Designing a minibinder for an 8-oxo-dGTP diphosphatase

The target is an 8-oxo-dGTP diphosphatase from Bacillales, possibly one domain of the full protein. Its site is a patch of strands and neighboring loops, and the binder is a helical protein of 69 residues.

Target sequence: MFKRVDVAIALIRDDTGEQVVMVKNKHNSEAYWSLPGGAVEPEETLEQAVKRETKEESGLDIQIEGLYSVREVFFKEAGDHALLFTFEASIVGGELQSSDPDEEIMEVRWVPVETANEWFAKLPVRMTISREHEMPRYSFHGTV

Starting binder: SFEEEKEELRALIREKLAALAEVPGITDKEYNKARTKTQIIFYNFLQGLPVEVAKDKVRALFDAVLAAR

All structures and binding outcomes here are computational estimates, and none has been measured. Each trial alters the template, meaning the best design so far.

Problem 1. Is R10N predicted to help or hurt binding?

Solution. It hurts greatly. Arg10, in the binder's first helix, rests against target Asp15 and hydrogen-bonds to its backbone. The variant cannot be placed reliably, perhaps because asparagine lacks arginine's reach and positive charge.

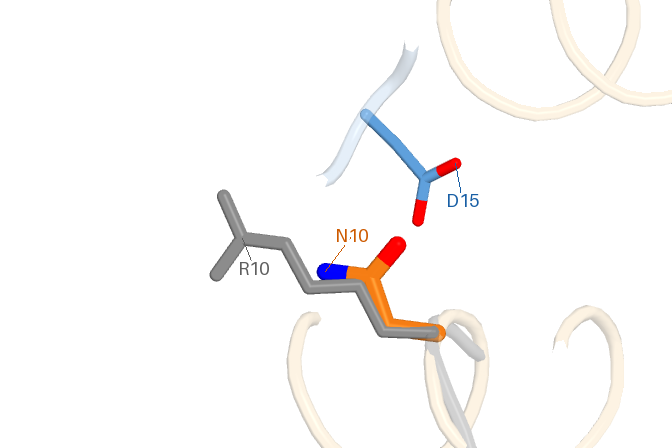
R10N near target Asp15, laid onto the template's pose, with the old side chain gray, the new one orange and target residues blue. The close-ups each come from a single predicted structure, whose polar contacts are dashed; the text counts only contacts that most of the models share.

Problem 2. Would Q39A leave the binder's predicted binding any different from the template's?

Solution. Yes, much weaker. Gln39, in the binder's second helix, touches target Asp14, Asp15 and Trp110, and hydrogen-bonds to the side chain and backbone of Asp15. Alanine's methyl group cannot form such bonds, which may be why no dependable complex emerges.

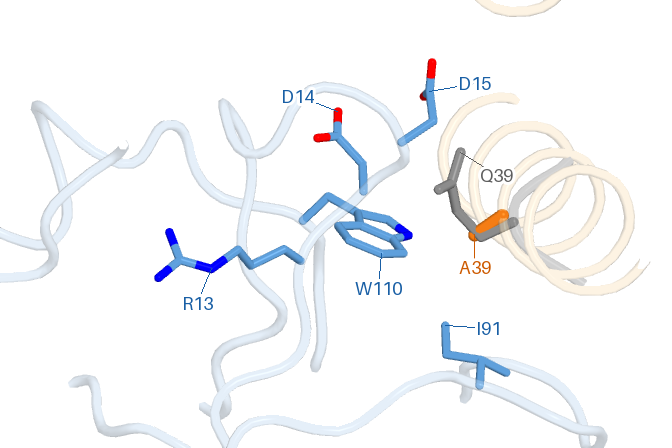
Q39A beside target Asp14, Asp15 and Trp110.

Problem 3. True or false: relative to the template, T36R would favor predicted binding.

Solution. False; it would strongly disfavor it. Thr36, in the binder's second helix, lies against target Leu96 and hydrogen-bonds to Trp110. The variant's position is uncertain, but a long, charged arginine probably fits this largely nonpolar spot poorly.

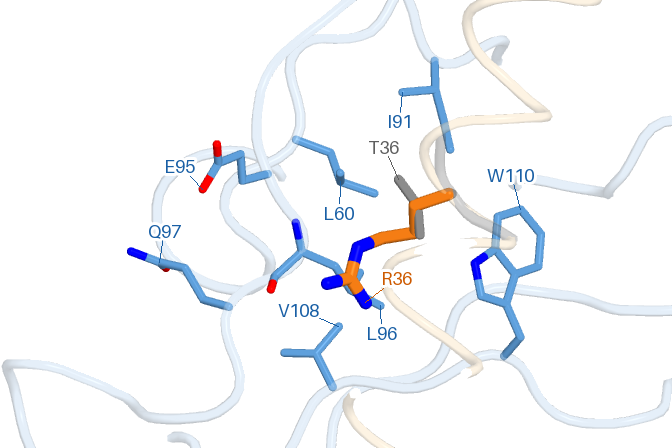
T36R near target Ile91, Leu96 and Trp110, laid onto the template's pose.

Problem 4. If Q39L and I40L were made together, would predicted binding suffer?

Solution. Yes, severely, and no reliable arrangement is found. Leucine cannot supply the hydrogen bonds from binder Gln39 to target Asp15. It also reshapes binder position 40, where isoleucine meets target Ile91 and Gly93. This trial cannot divide the blame.

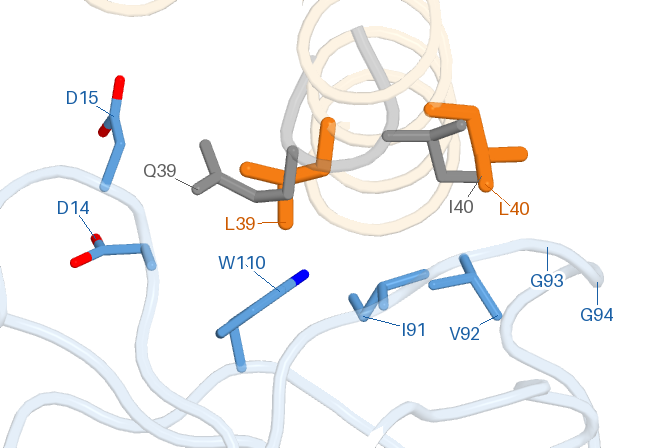
Q39L and I40L near target Asp15, Ile91, Gly93 and Trp110.

Problem 5. What is the predicted binding outcome of A64E?

Solution. An improvement. Position 64, in the binder's third helix, has no lasting contact with the target as alanine or glutamate, so the contacts do not explain the gain. A64E joins the template.

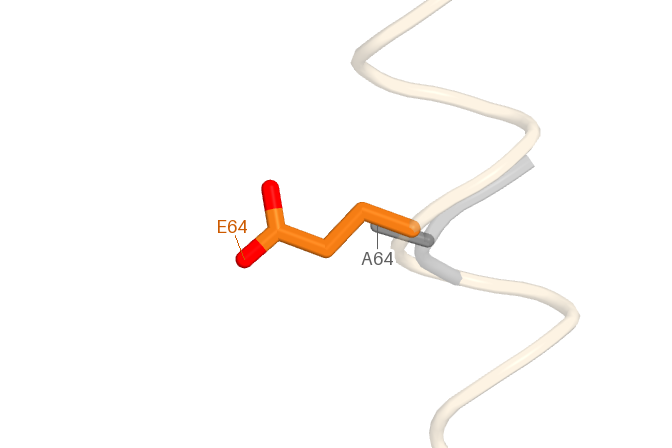
A64E, with no target residue close enough to draw.

Problem 6. Claim: the I40K variant and the template are predicted to bind about equally. True or false?

Solution. False; the variant is predicted to bind far worse. In this template, binder Ile40 lies along target Ile91, Val92 and Gly93. Lysine trades a branched, nonpolar group for a flexible, charged one, but with no trustworthy placement the cause remains open.

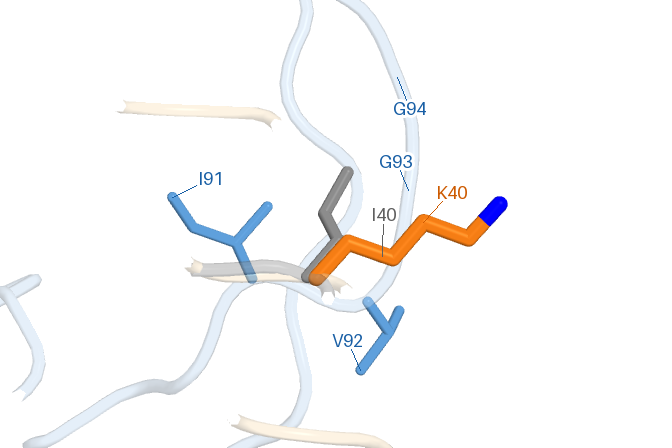
I40K near target Ile91, Val92 and Gly93, laid onto the template's pose.

Problem 7. Are R10Y and Q39L together expected to help or hurt binding?

Solution. They hurt badly. Binder Arg10 and Gln39 both hydrogen-bond to target Asp15, and the variant has no convincing position. Losing both partners of that aspartate is a plausible cause, though neither change is isolated.

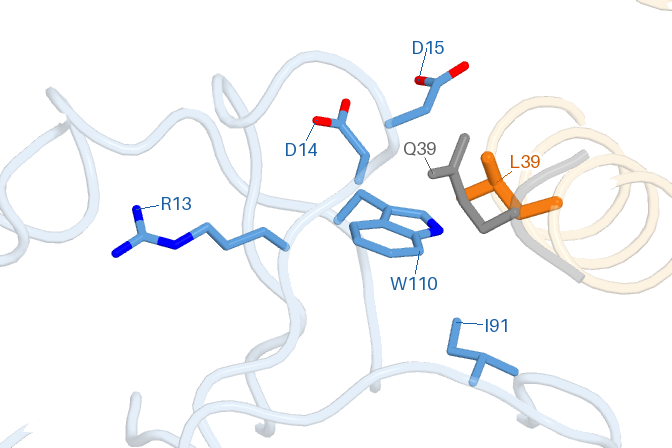
Q39L near target Asp14, Asp15 and Trp110.

Problem 8. Would Q39F make the modelled binding any different from the template's?

Solution. Yes, far weaker, again without a dependable complex. Phenylalanine offers ample surface for target Trp110, but no hydrogen bonds for Asp15. Small, medium and large nonpolar replacements have all fared poorly, suggesting that the amide of binder Gln39 is what matters.

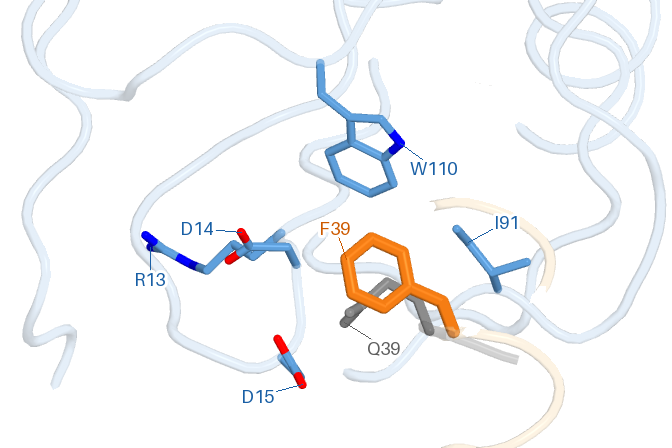
Q39F beside target Asp14, Asp15 and Trp110.

Problem 9. True or false: relative to the template, L46Q is predicted to favor binding.

Solution. True. Neither leucine nor glutamine at this position in the binder's second helix touches the target consistently. A polar residue may suit the binder's surface better, but the contacts offer no explanation. L46Q is carried forward.

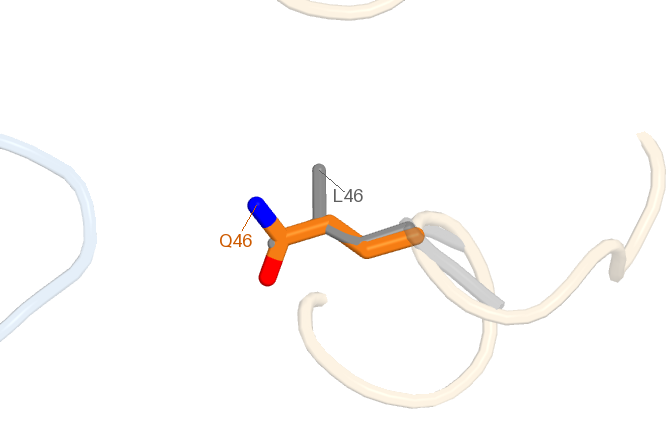
L46Q, with no target residue near enough to show.

Problem 10. If R35S were made, would computed binding suffer?

Solution. Yes, heavily. Arg35, in the binder's second helix, forms a salt bridge with target Asp14 and leans against Gln19 and Trp110. The short serine only grazes Trp110, and binder Asn32 loses its hydrogen bond to that residue's backbone. Binder Arg14 gains salt bridges to target Asp14 and Asp15 and touches Thr16, apparently without making up the loss.

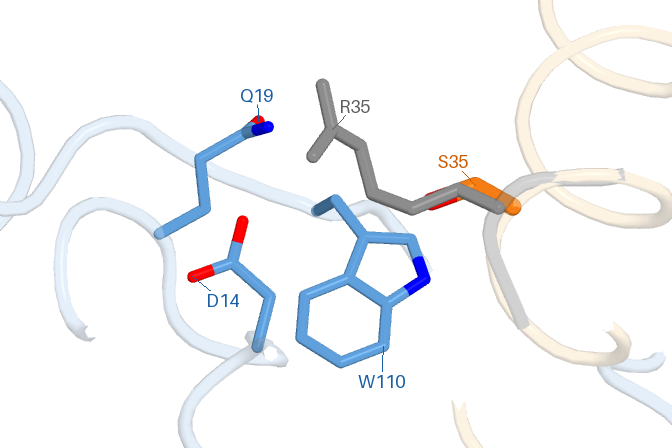
R35S near target Asp14, Gln19 and Trp110.

Problem 11. What binding outcome is predicted for A18S with K37E?

Solution. An improvement. Serine adds a hydroxyl to the binder's first helix, and glutamate reverses a charge in its second. Neither position keeps in contact with the target before or after, so the gain is unexplained and cannot be assigned to either change. Both enter the template.

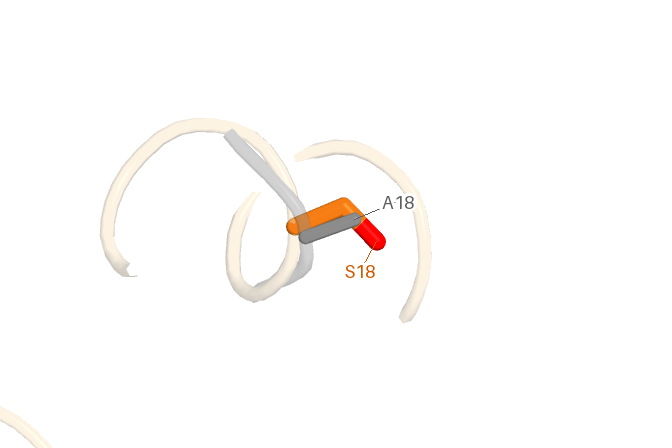
A18S, with no target residue close enough to appear.

Problem 12. Claim: the F42K variant and the template have about equal predicted affinity. True or false?

Solution. False; the variant's is much lower. Phe42, in the binder's second helix, rests against target Asp15. Lysine also touches it but forms no salt bridge, despite the opposite charge. The contacts leave the loss unexplained, though a rigid ring may support this part of the interface better.

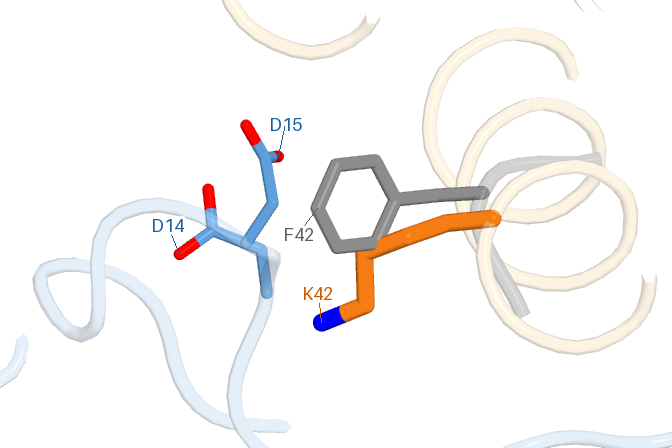
F42K beside target Asp14 and Asp15.

Problem 13. Does R10F help or hurt predicted binding?

Solution. It hurts greatly. In this template, binder Arg10 makes a salt bridge with target Asp15 as well as the backbone hydrogen bond. Phenylalanine keeps the contact but neither polar interaction. With the asparagine and tyrosine results, this suggests a need for both length and positive charge.

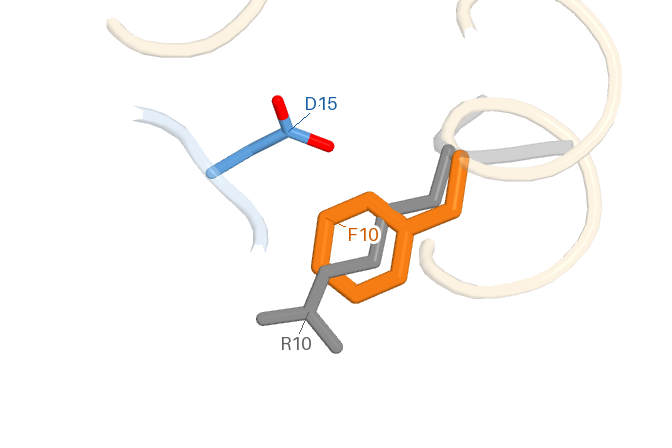
R10F beside target Asp15.

Problem 14. Would D28T leave predicted binding any different from the template's?

Solution. Yes, weaker. Asp28, in the binder's second helix, forms a salt bridge with target Arg109, whereas neutral threonine hardly reaches it. The lost charge pair probably accounts for the decline, which is milder than those at binder positions 10, 35 and 39.

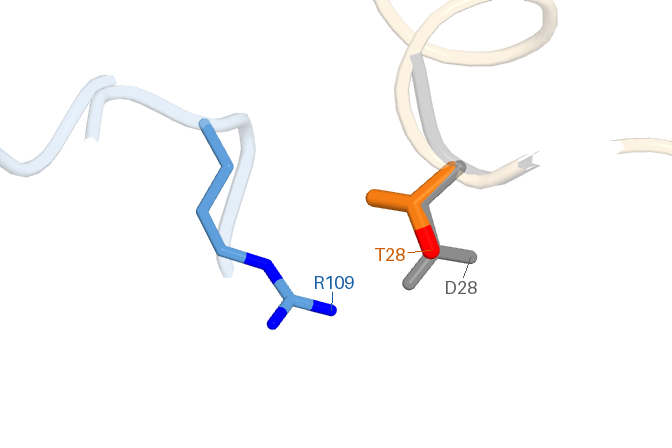
D28T near target Arg109.

Problem 15. True or false: relative to the template, T36I would favor modelled binding.

Solution. False; it would disfavor it sharply. Isoleucine touches target Leu60, Ile91, Leu96 and Trp110, but lacks threonine's hydrogen bond to Trp110. Binder Asn32 also loses its contacts with target Arg109 and Trp110, including the backbone hydrogen bond. Wider nonpolar contact seems a poor substitute for a small hydroxyl-bearing side chain.

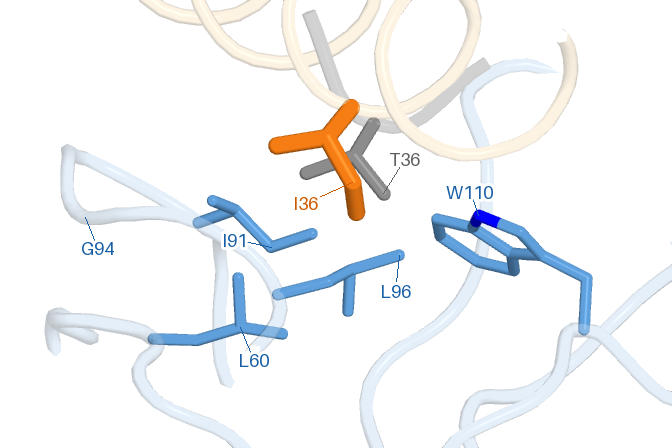
T36I among target Leu60, Ile91, Leu96 and Trp110.

Problem 16. If D28F and I40L were made together, would predicted binding suffer?

Solution. Yes, by a wide margin. Binder Phe28 touches target Arg109 but cannot form aspartate's salt bridge. Binder Leu40 stays against target Val92 while losing Ile91 and Gly93. Either loss could contribute, and the trial does not separate them.

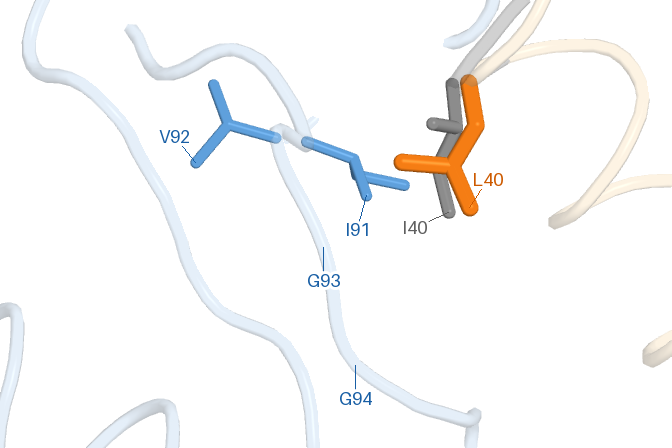
I40L near target Ile91, Val92 and Gly93.

Problem 17. What is the predicted binding outcome of I40K on the current template?

Solution. An improvement. Binder Lys40 gives up isoleucine's contact with target Val92, keeps Ile91 and Gly93, and adds a hydrogen bond to the backbone of Gly94. The same change fared far worse in trial 6, before L46Q, A18S and K37E were present. Binder Glu37, one helical turn away, might now accommodate the positive charge, but no trial isolates this, and variation between predictions could also contribute. I40K is kept.

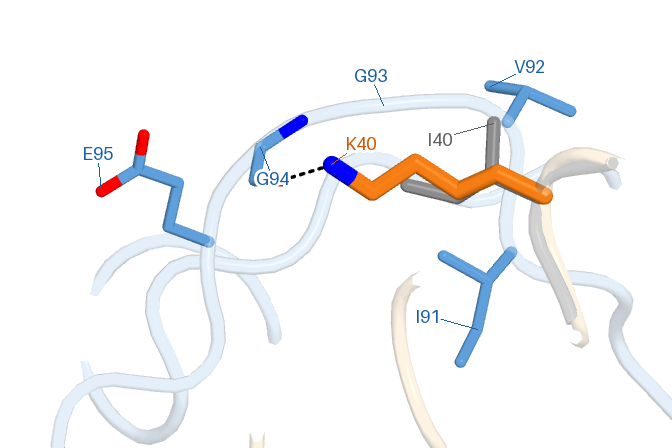
I40K beside target Ile91, Gly93 and Gly94.

Problem 18. Claim: a variant with R10Y and T36W is expected to bind about as well as the template. True or false?

Solution. False; it is expected to bind far worse, and cannot be placed reliably. Tyrosine removes binder Arg10's charge beside target Asp15, while bulky tryptophan replaces the threonine hydroxyl that bonds to target Trp110. Both positions are sensitive when changed alone, so either could be responsible.

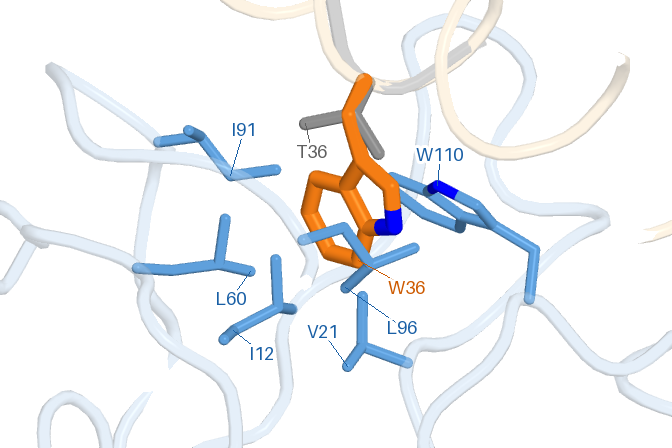
T36W near target Ile91, Leu96 and Trp110, laid onto the template's pose.

The best design is the template from trial 17, carrying A18S, K37E, I40K, L46Q and A64E. It is predicted to bind far better than the starting binder, with a confidently modelled interface.

Final binder: SFEEEKEELRALIREKLSALAEVPGITDKEYNKARTETQKIFYNFQQGLPVEVAKDKVRALFDEVLAAR

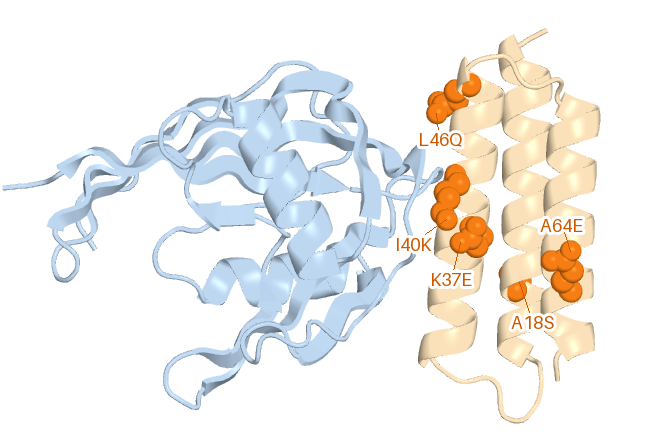
The final complex, with the target pale blue, the binder pale orange and side chains that differ from the start as orange spheres.

The predictions favor a binder that meets target Asp14 and Asp15 with long, positive arginines at positions 35 and 10, a hydrogen-bonding glutamine at 39 and a phenylalanine ring at 42. Beside target Trp110 and Leu96, they favor a small threonine at 36. Binder Asn32 bonds to the Trp110 backbone and Tyr43 lies against target Ser90 and Val92, though neither is changed in any trial. Aspartate is preferred to threonine at binder position 28, although its salt bridge to target Arg109 is absent from the final model.

Along target Ile91 to Gly94, lysine at binder position 40 is favored, but only alongside the other retained changes, all of which put polar residues outside the steady contacts. The predictions argue against shortening the interface arginines, enlarging position 36, or trading hydrogen bonds and salt bridges for nonpolar bulk.